Scientist: The target is a RimI-like ribosomal protein S18 acetylase from an unclassified Paraburkholderia, and the binder is an 83-residue helical minibinder.

Target sequence: MTASSPTFQLLPFESGSARWSRDGFEVDTDRQRIDVPATQRLLIEESYWAQESTADALRRAIAGSVAFGLYDGLRQIGFARVVTDGVAFAYVRDVIVASAYRGQGLGLWLMQTIGEHPDLIPVRRWMLSTRDAHTLYEKVGFKRVGYTDLLMTKAAE

Starting binder: SEEEAQREVVELVKRLVEEGKTMEEIVREAYKLAKERGLDIDLAGMIAAHAIMHFSGESEEYLAEYLRAVMRLVREIAEEEAQ

The two are predicted to dock like this:
């Protein structure tokens, strides 16, 4: 059987933790607080890109990212993660808010907390991929990359 | 235009992947093109990393580690030029 094509393995990324609160909601980057089965269900049920997500792949992705949990009390209702070197680049992945909680500005707030994270403030260039959420990311300063409708980018202010 | 420069980087990467060039060879050429066109070198590096994986047929699950490697190389190239 042929081994995986990429020669790299996702390595853990160390970051400081941070927390934000708004109207009883919290965003928190403590990886131990992230409910991996719940996050997996959110991604499988609420996204177009993560239908084949596994718990093991998600645990590796979280360990290699600055991971953001969105919470209503003890219930995890959203997630995002950022791949970064802490200096030159940040790649935003897996932004999701449970459908029952949409329409309250929580996706925008989640993206705002990402831009406020102490380890991400110094980062010069941001990128992400989206099929249908361009308006959300435009509100936080992303613009389309000109050769495709799928990629968006933002330079540090 | 910036959009035009971005497309030029993608076309260059596609050609070099098809020619069997290494990641380092491709990133160095993309960096050179970006400098010639006034394109932000960090953006060019991220575009190149994404394009290399796309045209090589690699799964996006490994994009994070690949981006780190490519962007480290971009920094190294920039440091070489500053000396």
């Amino acid at each position: 059987m042929t081994a995986s094509s990429p020669t790299f393995q996702l390595l853990p990324f160390e970051s400081g933790s941070a927390r934000w609160s708004r109207d009883g909601f919290e965003v928190d980057t403590d990886r131990q607080r992230i409910d991996v089965p719940a996050t997996q269900r959110l991604l499988i049920e609420e996204s177009y890109w993560a239908q084949e997500s596994t718990a093991d792949a998600l645990r590796r992705a979280i360990a290699g990212s600055v991971a953001f949990g969105l919470y209503d009390g003890l219930r995890q209702i959203g997630f995002a993660r950022v791949v970064t070197d802490g200096v030159a680049f940040a790649y935003v992945r897996d932004v999701i808010v449970a459908s029952a909680y949409r329409g309250q500005g929580l996706g925008l707030w989640l993206m705002q907390t990402i831009g406020e994270h102490p380890d991400l403030i110094p980062v010069r260039r941001w990128m992400l991929s989206t099929r249908d959420a361009h308006t959300l990311y435009e509100k936080v300063g992303f613009k389309r990359v000109g050769y495709t409708d799928l990629l968006m980018t933002k330079a540090a202010e | 235009s910036e959009e035009e420069a971005q497309r030029e980087v993608v076309e260059l990467v596609k050609r070099l992947v098809e020619e069997g060039k290494t990641m380092e060879e491709i990133v160095r050429e993309a960096y050179k093109l970006a400098k010639e066109r006034g394109l932000d070198i960090d953006l060019a590096g991220m575009i190149a990393a994404h394009a290399i994986m796309h045209f090589s047929g690699e799964s996006e699950e490994y994009l994070a580690e690949y981006l780190r490697a490519v962007m480290r190389l971009v920094r190294e190239i920039a440091e070489e030029e500053a000396q």

What is the site like?

Colleague: It spans strands and loops, with hydrophobic side chains such as the target's Phe8, Phe89, Tyr91, Met127 and Tyr147 alongside charged Asp85, Arg124 and Arg125. The structures and binding outcomes here are all computed predictions, not measurements.

Scientist: The first binder variant changes valine 10 to alanine, leucine 43 to valine, alanine 64 to arginine and leucine 67 to glutamine. What happens?

Colleague: Predicted affinity is far lower than for the starting design, and no reliable pose emerges. Originally, Ala64 rests against the target's Val83, and Leu67 against its Phe89 and Tyr91. Charged or polar replacements may suit that patch poorly, but no single change can be blamed.

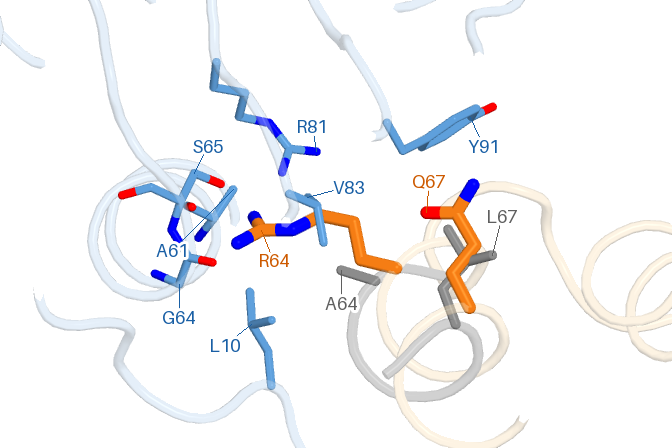
Leucine 67 to glutamine and alanine 64 to arginine, overlaid on the earlier pose near target Val83 and Tyr91, with old side chains gray, new ones orange and target residues blue. Dashes in these pictures mark polar contacts in a single prediction; the text follows the consensus of the predictions, so the two can differ.

Scientist: What about aspartate 40 to glutamate with glutamate 60 to tyrosine?

Colleague: Predicted affinity is about the same. Glu40 preserves the salt bridge to the target's Arg125, suggesting either acid can serve. Position 60 only grazes the target before and after.

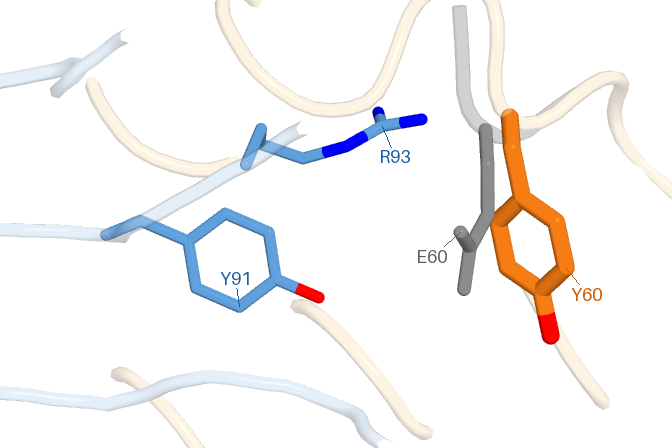
Glutamate 60 to tyrosine, near target Tyr91 and Arg93.

Scientist: And leucine 43 to aspartate with methionine 46 to valine?

Colleague: That pair lowers predicted affinity. Asp43 forms a salt bridge with the target's Arg125 but gives up its Thr153, while the binder's Asp40 loses its own bridge. Val46 no longer reaches target Phe89. The variant seems to trade one charge pair for another while shedding packing.

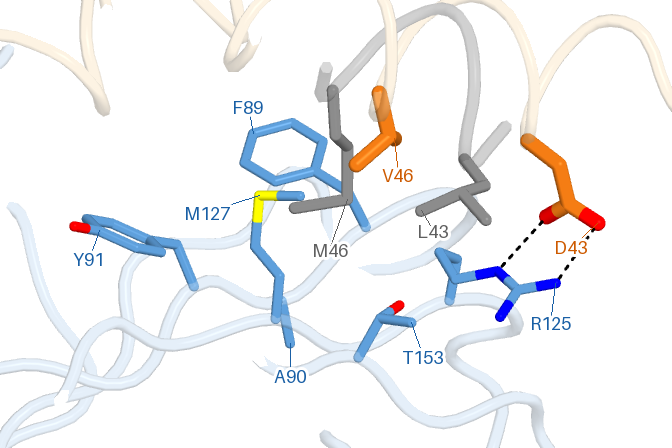
Methionine 46 to valine and leucine 43 to aspartate, near target Phe89, Arg125 and Thr153.

Scientist: Take valine 10 to tryptophan, aspartate 42 to tryptophan, histidine 50 to leucine and arginine 75 to phenylalanine.

Colleague: Predicted affinity hardly moves. In a shifted pose, Trp10 adds contact with the target's Thr148 and Leu151, and Leu50 with its Tyr91 and Met127. However, the salt bridges from Asp42 to target Arg124 and from Arg75 to target Asp85 disappear, so gains and losses may cancel.

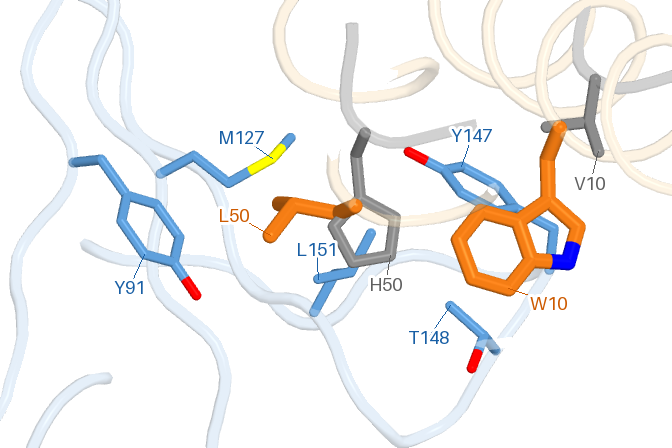
Histidine 50 to leucine and valine 10 to tryptophan, near target Met127, Tyr147 and Leu151.

Scientist: How does aspartate 42 to methionine fare with leucine 63 to asparagine?

Colleague: It leaves predicted affinity essentially unchanged. Met42 exchanges the bridge to the target's Arg124 for contact with its Ala88, and Asn63 lets go of target Tyr91. Neither original contact looks indispensable here.

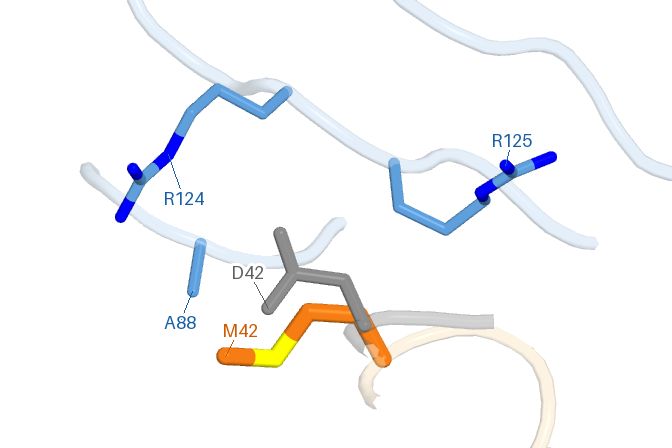
Aspartate 42 to methionine, near target Ala88, Arg124 and Arg125.

Scientist: And aspartate 40 to leucine with leucine 63 to phenylalanine?

Colleague: Predicted affinity is lower. Phe63 keeps the target's Tyr91 and adds its Met127, but uncharged Leu40 cannot form the salt bridge to target Arg125. That loss may outweigh the added packing.

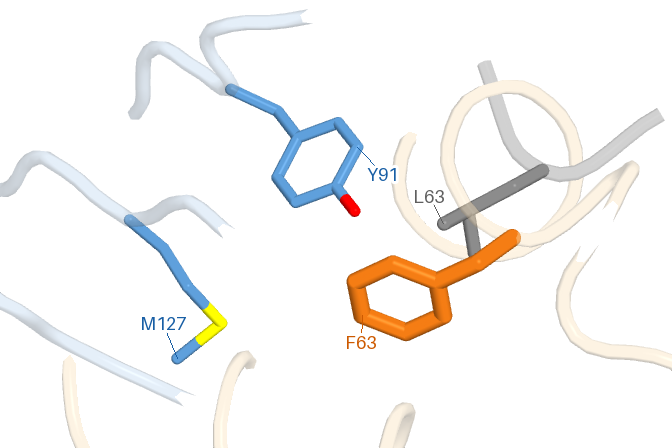
Leucine 63 to phenylalanine, near target Tyr91 and Met127.

Scientist: What comes of methionine 46 to aspartate and alanine 64 to leucine?

Colleague: A far lower predicted affinity, without a dependable pose. Met46 normally lies against the target's Phe89, Arg125 and Met127, where burying a short acid is probably costly. Leu64 might also crowd target Val83.

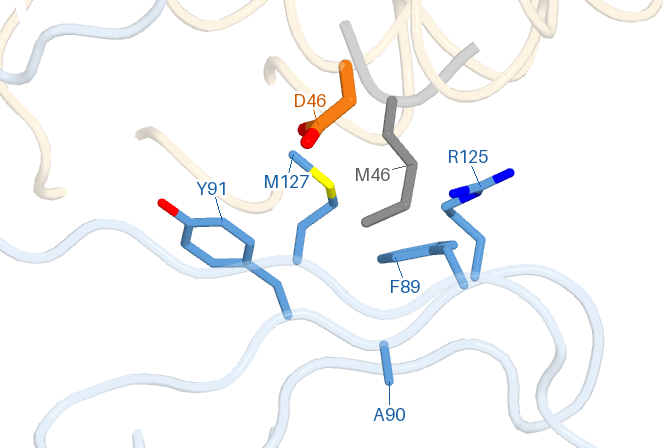
Methionine 46 to aspartate, with target Phe89, Arg125 and Met127.

Scientist: Consider glutamine 6 to glutamate with glutamate 61 to aspartate.

Colleague: Predicted affinity is higher, and this replaces the starting design as the running best. Position 6 loses its hydrogen bond to the backbone of target Gly146 and only skims Lys143 and Val145 there. Asp61 brushes target Arg93, whereas Glu61 has no stable partner. Attraction between opposite charges may help, but such faint contacts don't really explain the gain.

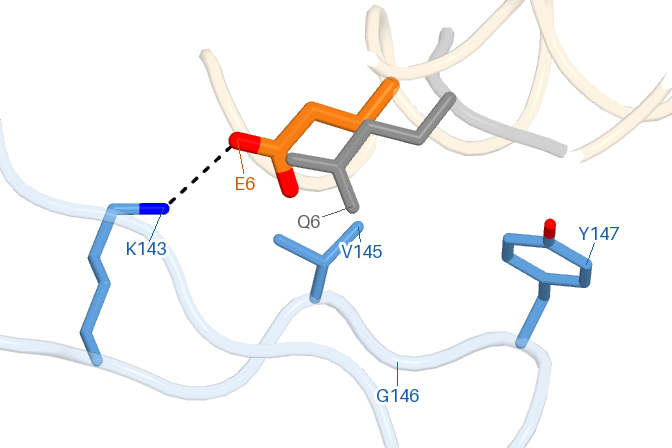
Glutamine 6 to glutamate, near target Lys143, Val145 and Gly146.

Scientist: On that design, what about histidine 50 to phenylalanine and leucine 67 to tryptophan?

Colleague: Predicted affinity is much lower. Phe50 cannot make histidine's hydrogen bond to the target's Tyr147. Trp67 spreads from target Tyr91 onto Phe89 and Met127, but the pose shifts, perhaps to accommodate its bulk. Touching more of the target need not mean fitting it better.

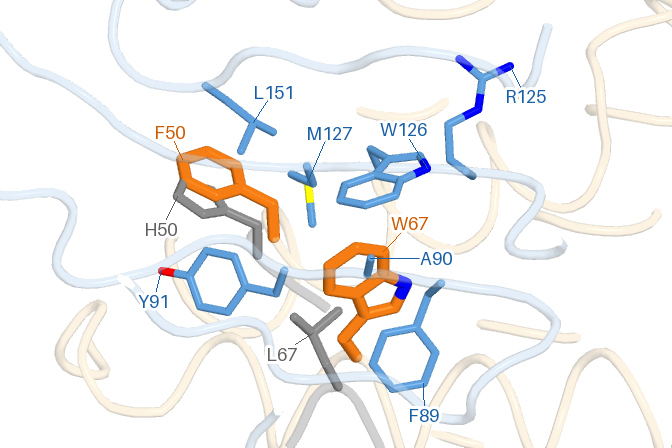
Leucine 67 to tryptophan and histidine 50 to phenylalanine, near target Phe89, Tyr91 and Leu151.

Scientist: Suppose we change aspartate 42 to tyrosine, leucine 43 to glutamate, isoleucine 52 to histidine and methionine 71 to isoleucine.

Colleague: That gives far lower predicted affinity. The binder moves, and although Glu43 pairs with the target's Arg125, the bridge to its Arg124 and Leu43's contact with its Thr153 are lost. Position 71 slips from target Phe89 to Ala88, while position 52 stays out of steady contact.

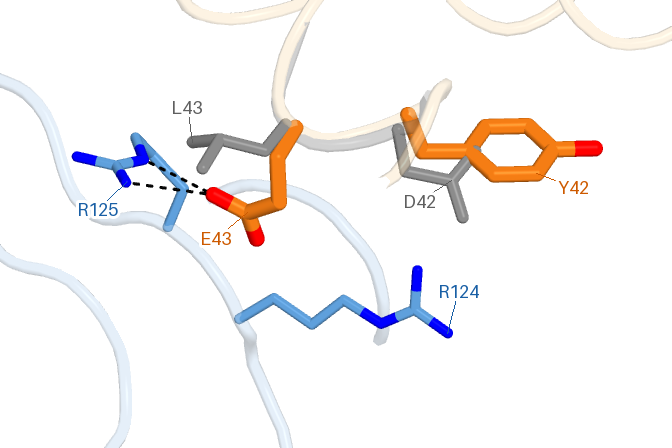
Leucine 43 to glutamate and aspartate 42 to tyrosine near target Arg124 and Arg125, with the old binder overlaid on the new pose.

Scientist: And glutamate 6 to glutamine with methionine 71 to arginine?

Colleague: Predicted affinity ends up far lower. Gln6 recovers its hydrogen bond to target Gly146. Arg71 retains the target's Phe89 and bridges to its Asp85, but sits close to its Arg124. Repulsion there may contribute, as may removing the acid at position 6.

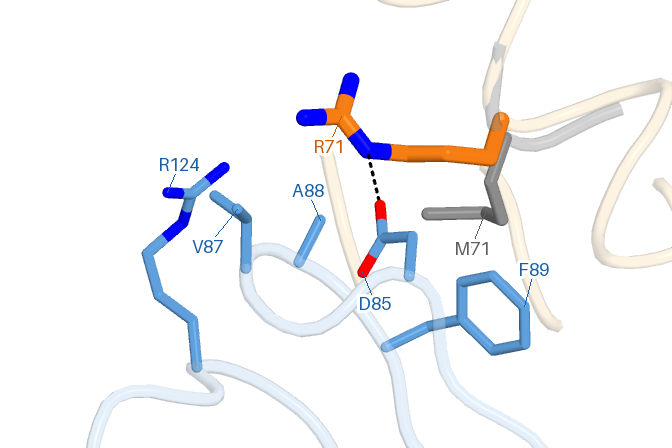
Methionine 71 to arginine, near target Asp85, Phe89 and Arg124.

Scientist: What about threonine 22 to leucine, methionine 46 to glutamate, leucine 67 to tryptophan and methionine 71 to aspartate?

Colleague: Much lower predicted affinity, and no trustworthy pose. In the running best, both methionines touch the target's Phe89, so two acids plausibly disrupt hydrophobic packing. Trp67 could add crowding, while Thr22 has no steady contact to lose.

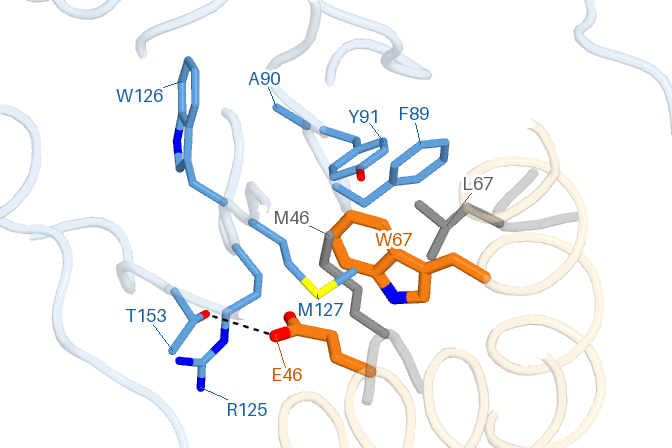
Methionine 46 to glutamate and leucine 67 to tryptophan, with target Phe89, Tyr91 and Met127.

Scientist: Take glutamate 6 to arginine, valine 10 to isoleucine, histidine 50 to phenylalanine and glutamate 58 to alanine.

Colleague: Predicted affinity is far lower here. Arg6 engages the target's Val145, Ile10 stays on its Tyr147, and position 58 remains free. Phe50 gains target Tyr91 and Met127 but loses the hydrogen bond to Tyr147. Both Phe50 variants shift the pose, which casts suspicion on that ring without isolating it.

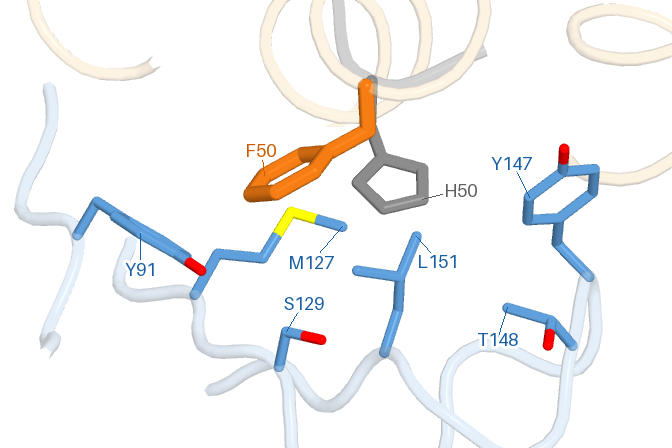
Histidine 50 to phenylalanine, near target Tyr91, Met127 and Tyr147.

Scientist: How about serine 56 to asparagine with alanine 69 to glutamate?

Colleague: Predicted affinity is higher, so both changes join the running best. Glu69 lies against the target's Phe8, which alanine scarcely reaches, and Asn56 newly grazes its Thr2 and Ala3. Elsewhere, the binder's Ile47 picks up target Tyr147, and Tyr66 meets target Pro6. The benefit may be spread across these contacts.

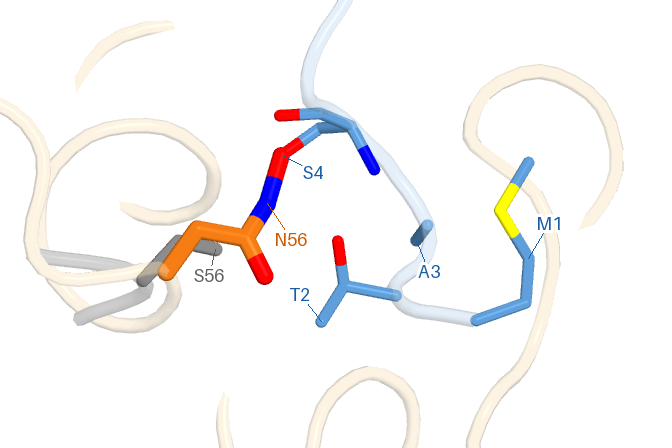
Serine 56 to asparagine, near target Thr2 and Ala3.

Scientist: From there, what about asparagine 56 to methionine, glutamate 60 to arginine, aspartate 61 to glycine and leucine 63 to serine?

Colleague: Together they make predicted affinity far lower. The pose shifts and none of the new residues holds a steady contact. Gone are Glu60's contact with target Leu150, Asp61's backbone hydrogen bond to target Arg93, and Leu63's packing against target Tyr91. Glycine may also loosen the helix.

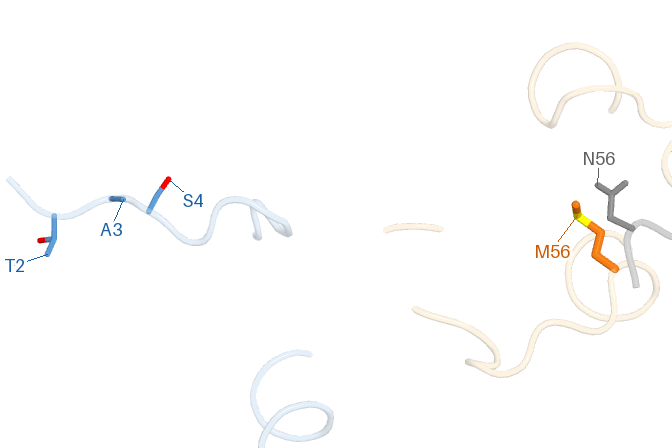
Asparagine 56 to methionine, with target Thr2, Ala3 and Ser4.

Scientist: And glutamate 3 to alanine with leucine 63 to proline?

Colleague: Predicted affinity is much lower. Ala3 retains only a faint contact with the target's Gly146, and binder positions 63 and 64 both lose its Tyr91. Since an earlier variant tolerates Asn63 without that contact, helix distortion by proline is a likelier cause than the missing leucine alone.

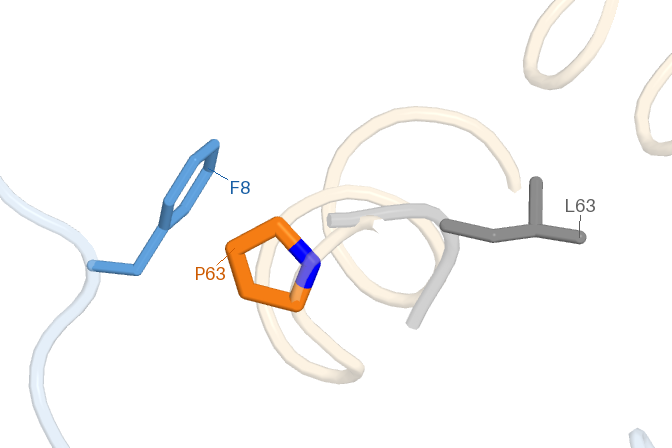
Leucine 63 to proline, with target Phe8 and the old binder overlaid on the new pose.

Scientist: What follows from methionine 46 to glutamine and glutamate 69 to tyrosine?

Colleague: Predicted affinity stays about level, so neither is kept. Gln46 loses the target's Phe89 but remains against its Arg125 and Met127, and hydrogen bonds to its Thr153 and Trp126 backbone. A long, neutral polar side chain seems acceptable there. Tyr69 gives up target Phe8.

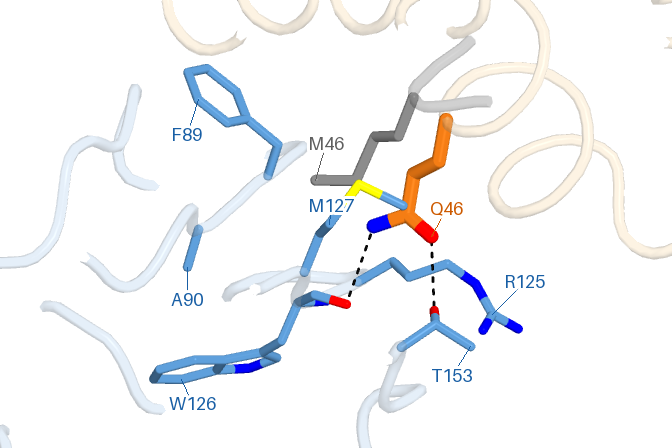
Methionine 46 to glutamine, near target Trp126, Met127 and Thr153.

Scientist: Consider valine 10 to alanine, glutamate 65 to glutamine, arginine 68 to tyrosine and methionine 71 to phenylalanine.

Colleague: This has higher predicted affinity and becomes the running best. Tyr68 loses arginine's hydrogen bond to the target's Gly64 but keeps the one to its Thr84 backbone, and extends its packing beyond target Val83 to Phe8, Leu10, Thr84, Asp85 and Phe89. Phe71 covers target Ala88 as well as Phe89, Gln65 adds target Pro6, and Ala10 still reaches target Tyr147. The rings plausibly suit this largely hydrophobic surface, though the four changes share the credit.

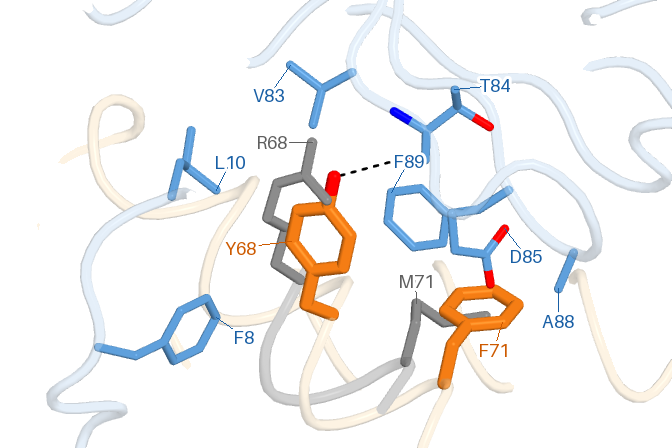
Arginine 68 to tyrosine and methionine 71 to phenylalanine, near target Phe8, Val83 and Phe89.

Scientist: Which design is best overall?

Colleague: That one, with far higher predicted affinity than the start. It carries Glu6, Ala10, Asn56, Asp61, Gln65, Tyr68, Glu69 and Phe71.

Final binder: SEEEAEREVAELVKRLVEEGKTMEEIVREAYKLAKERGLDIDLAGMIAAHAIMHFNGESEDYLAQYLYEVFRLVREIAEEEAQ

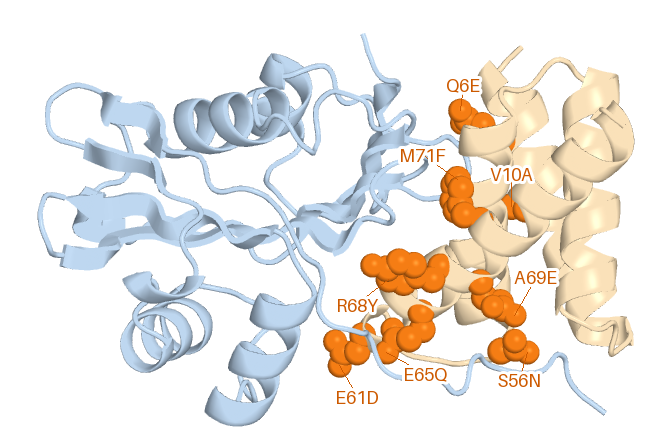
The final complex, with the target pale blue, the binder pale orange and side chains that differ from the start as orange spheres.

Scientist: So what does this target want from a binder?

Colleague: The predictions favor an uncharged core flanked by acids. In the core, aromatic Tyr68 and Phe71, small Ala64 and medium-sized Leu67 cover the surface around the target's Val83, Phe89 and Tyr91. Binder position 46 suits a long neutral side chain, methionine or glutamine, while His50 and Ala10 meet target Tyr147. Around them, binder Asp40 pairs with target Arg125, Asp42 with Arg124, Glu6 with Lys143 and Asp61 with Arg93, although Asp42 appears replaceable.

They disfavor variants with acids at binder positions 43 or 46, either charge at 71, leucine at 40, phenylalanine at 50, large residues at 64, tryptophan at 67 or proline at 63. Each of those comes with other changes, so these cautions remain inferences.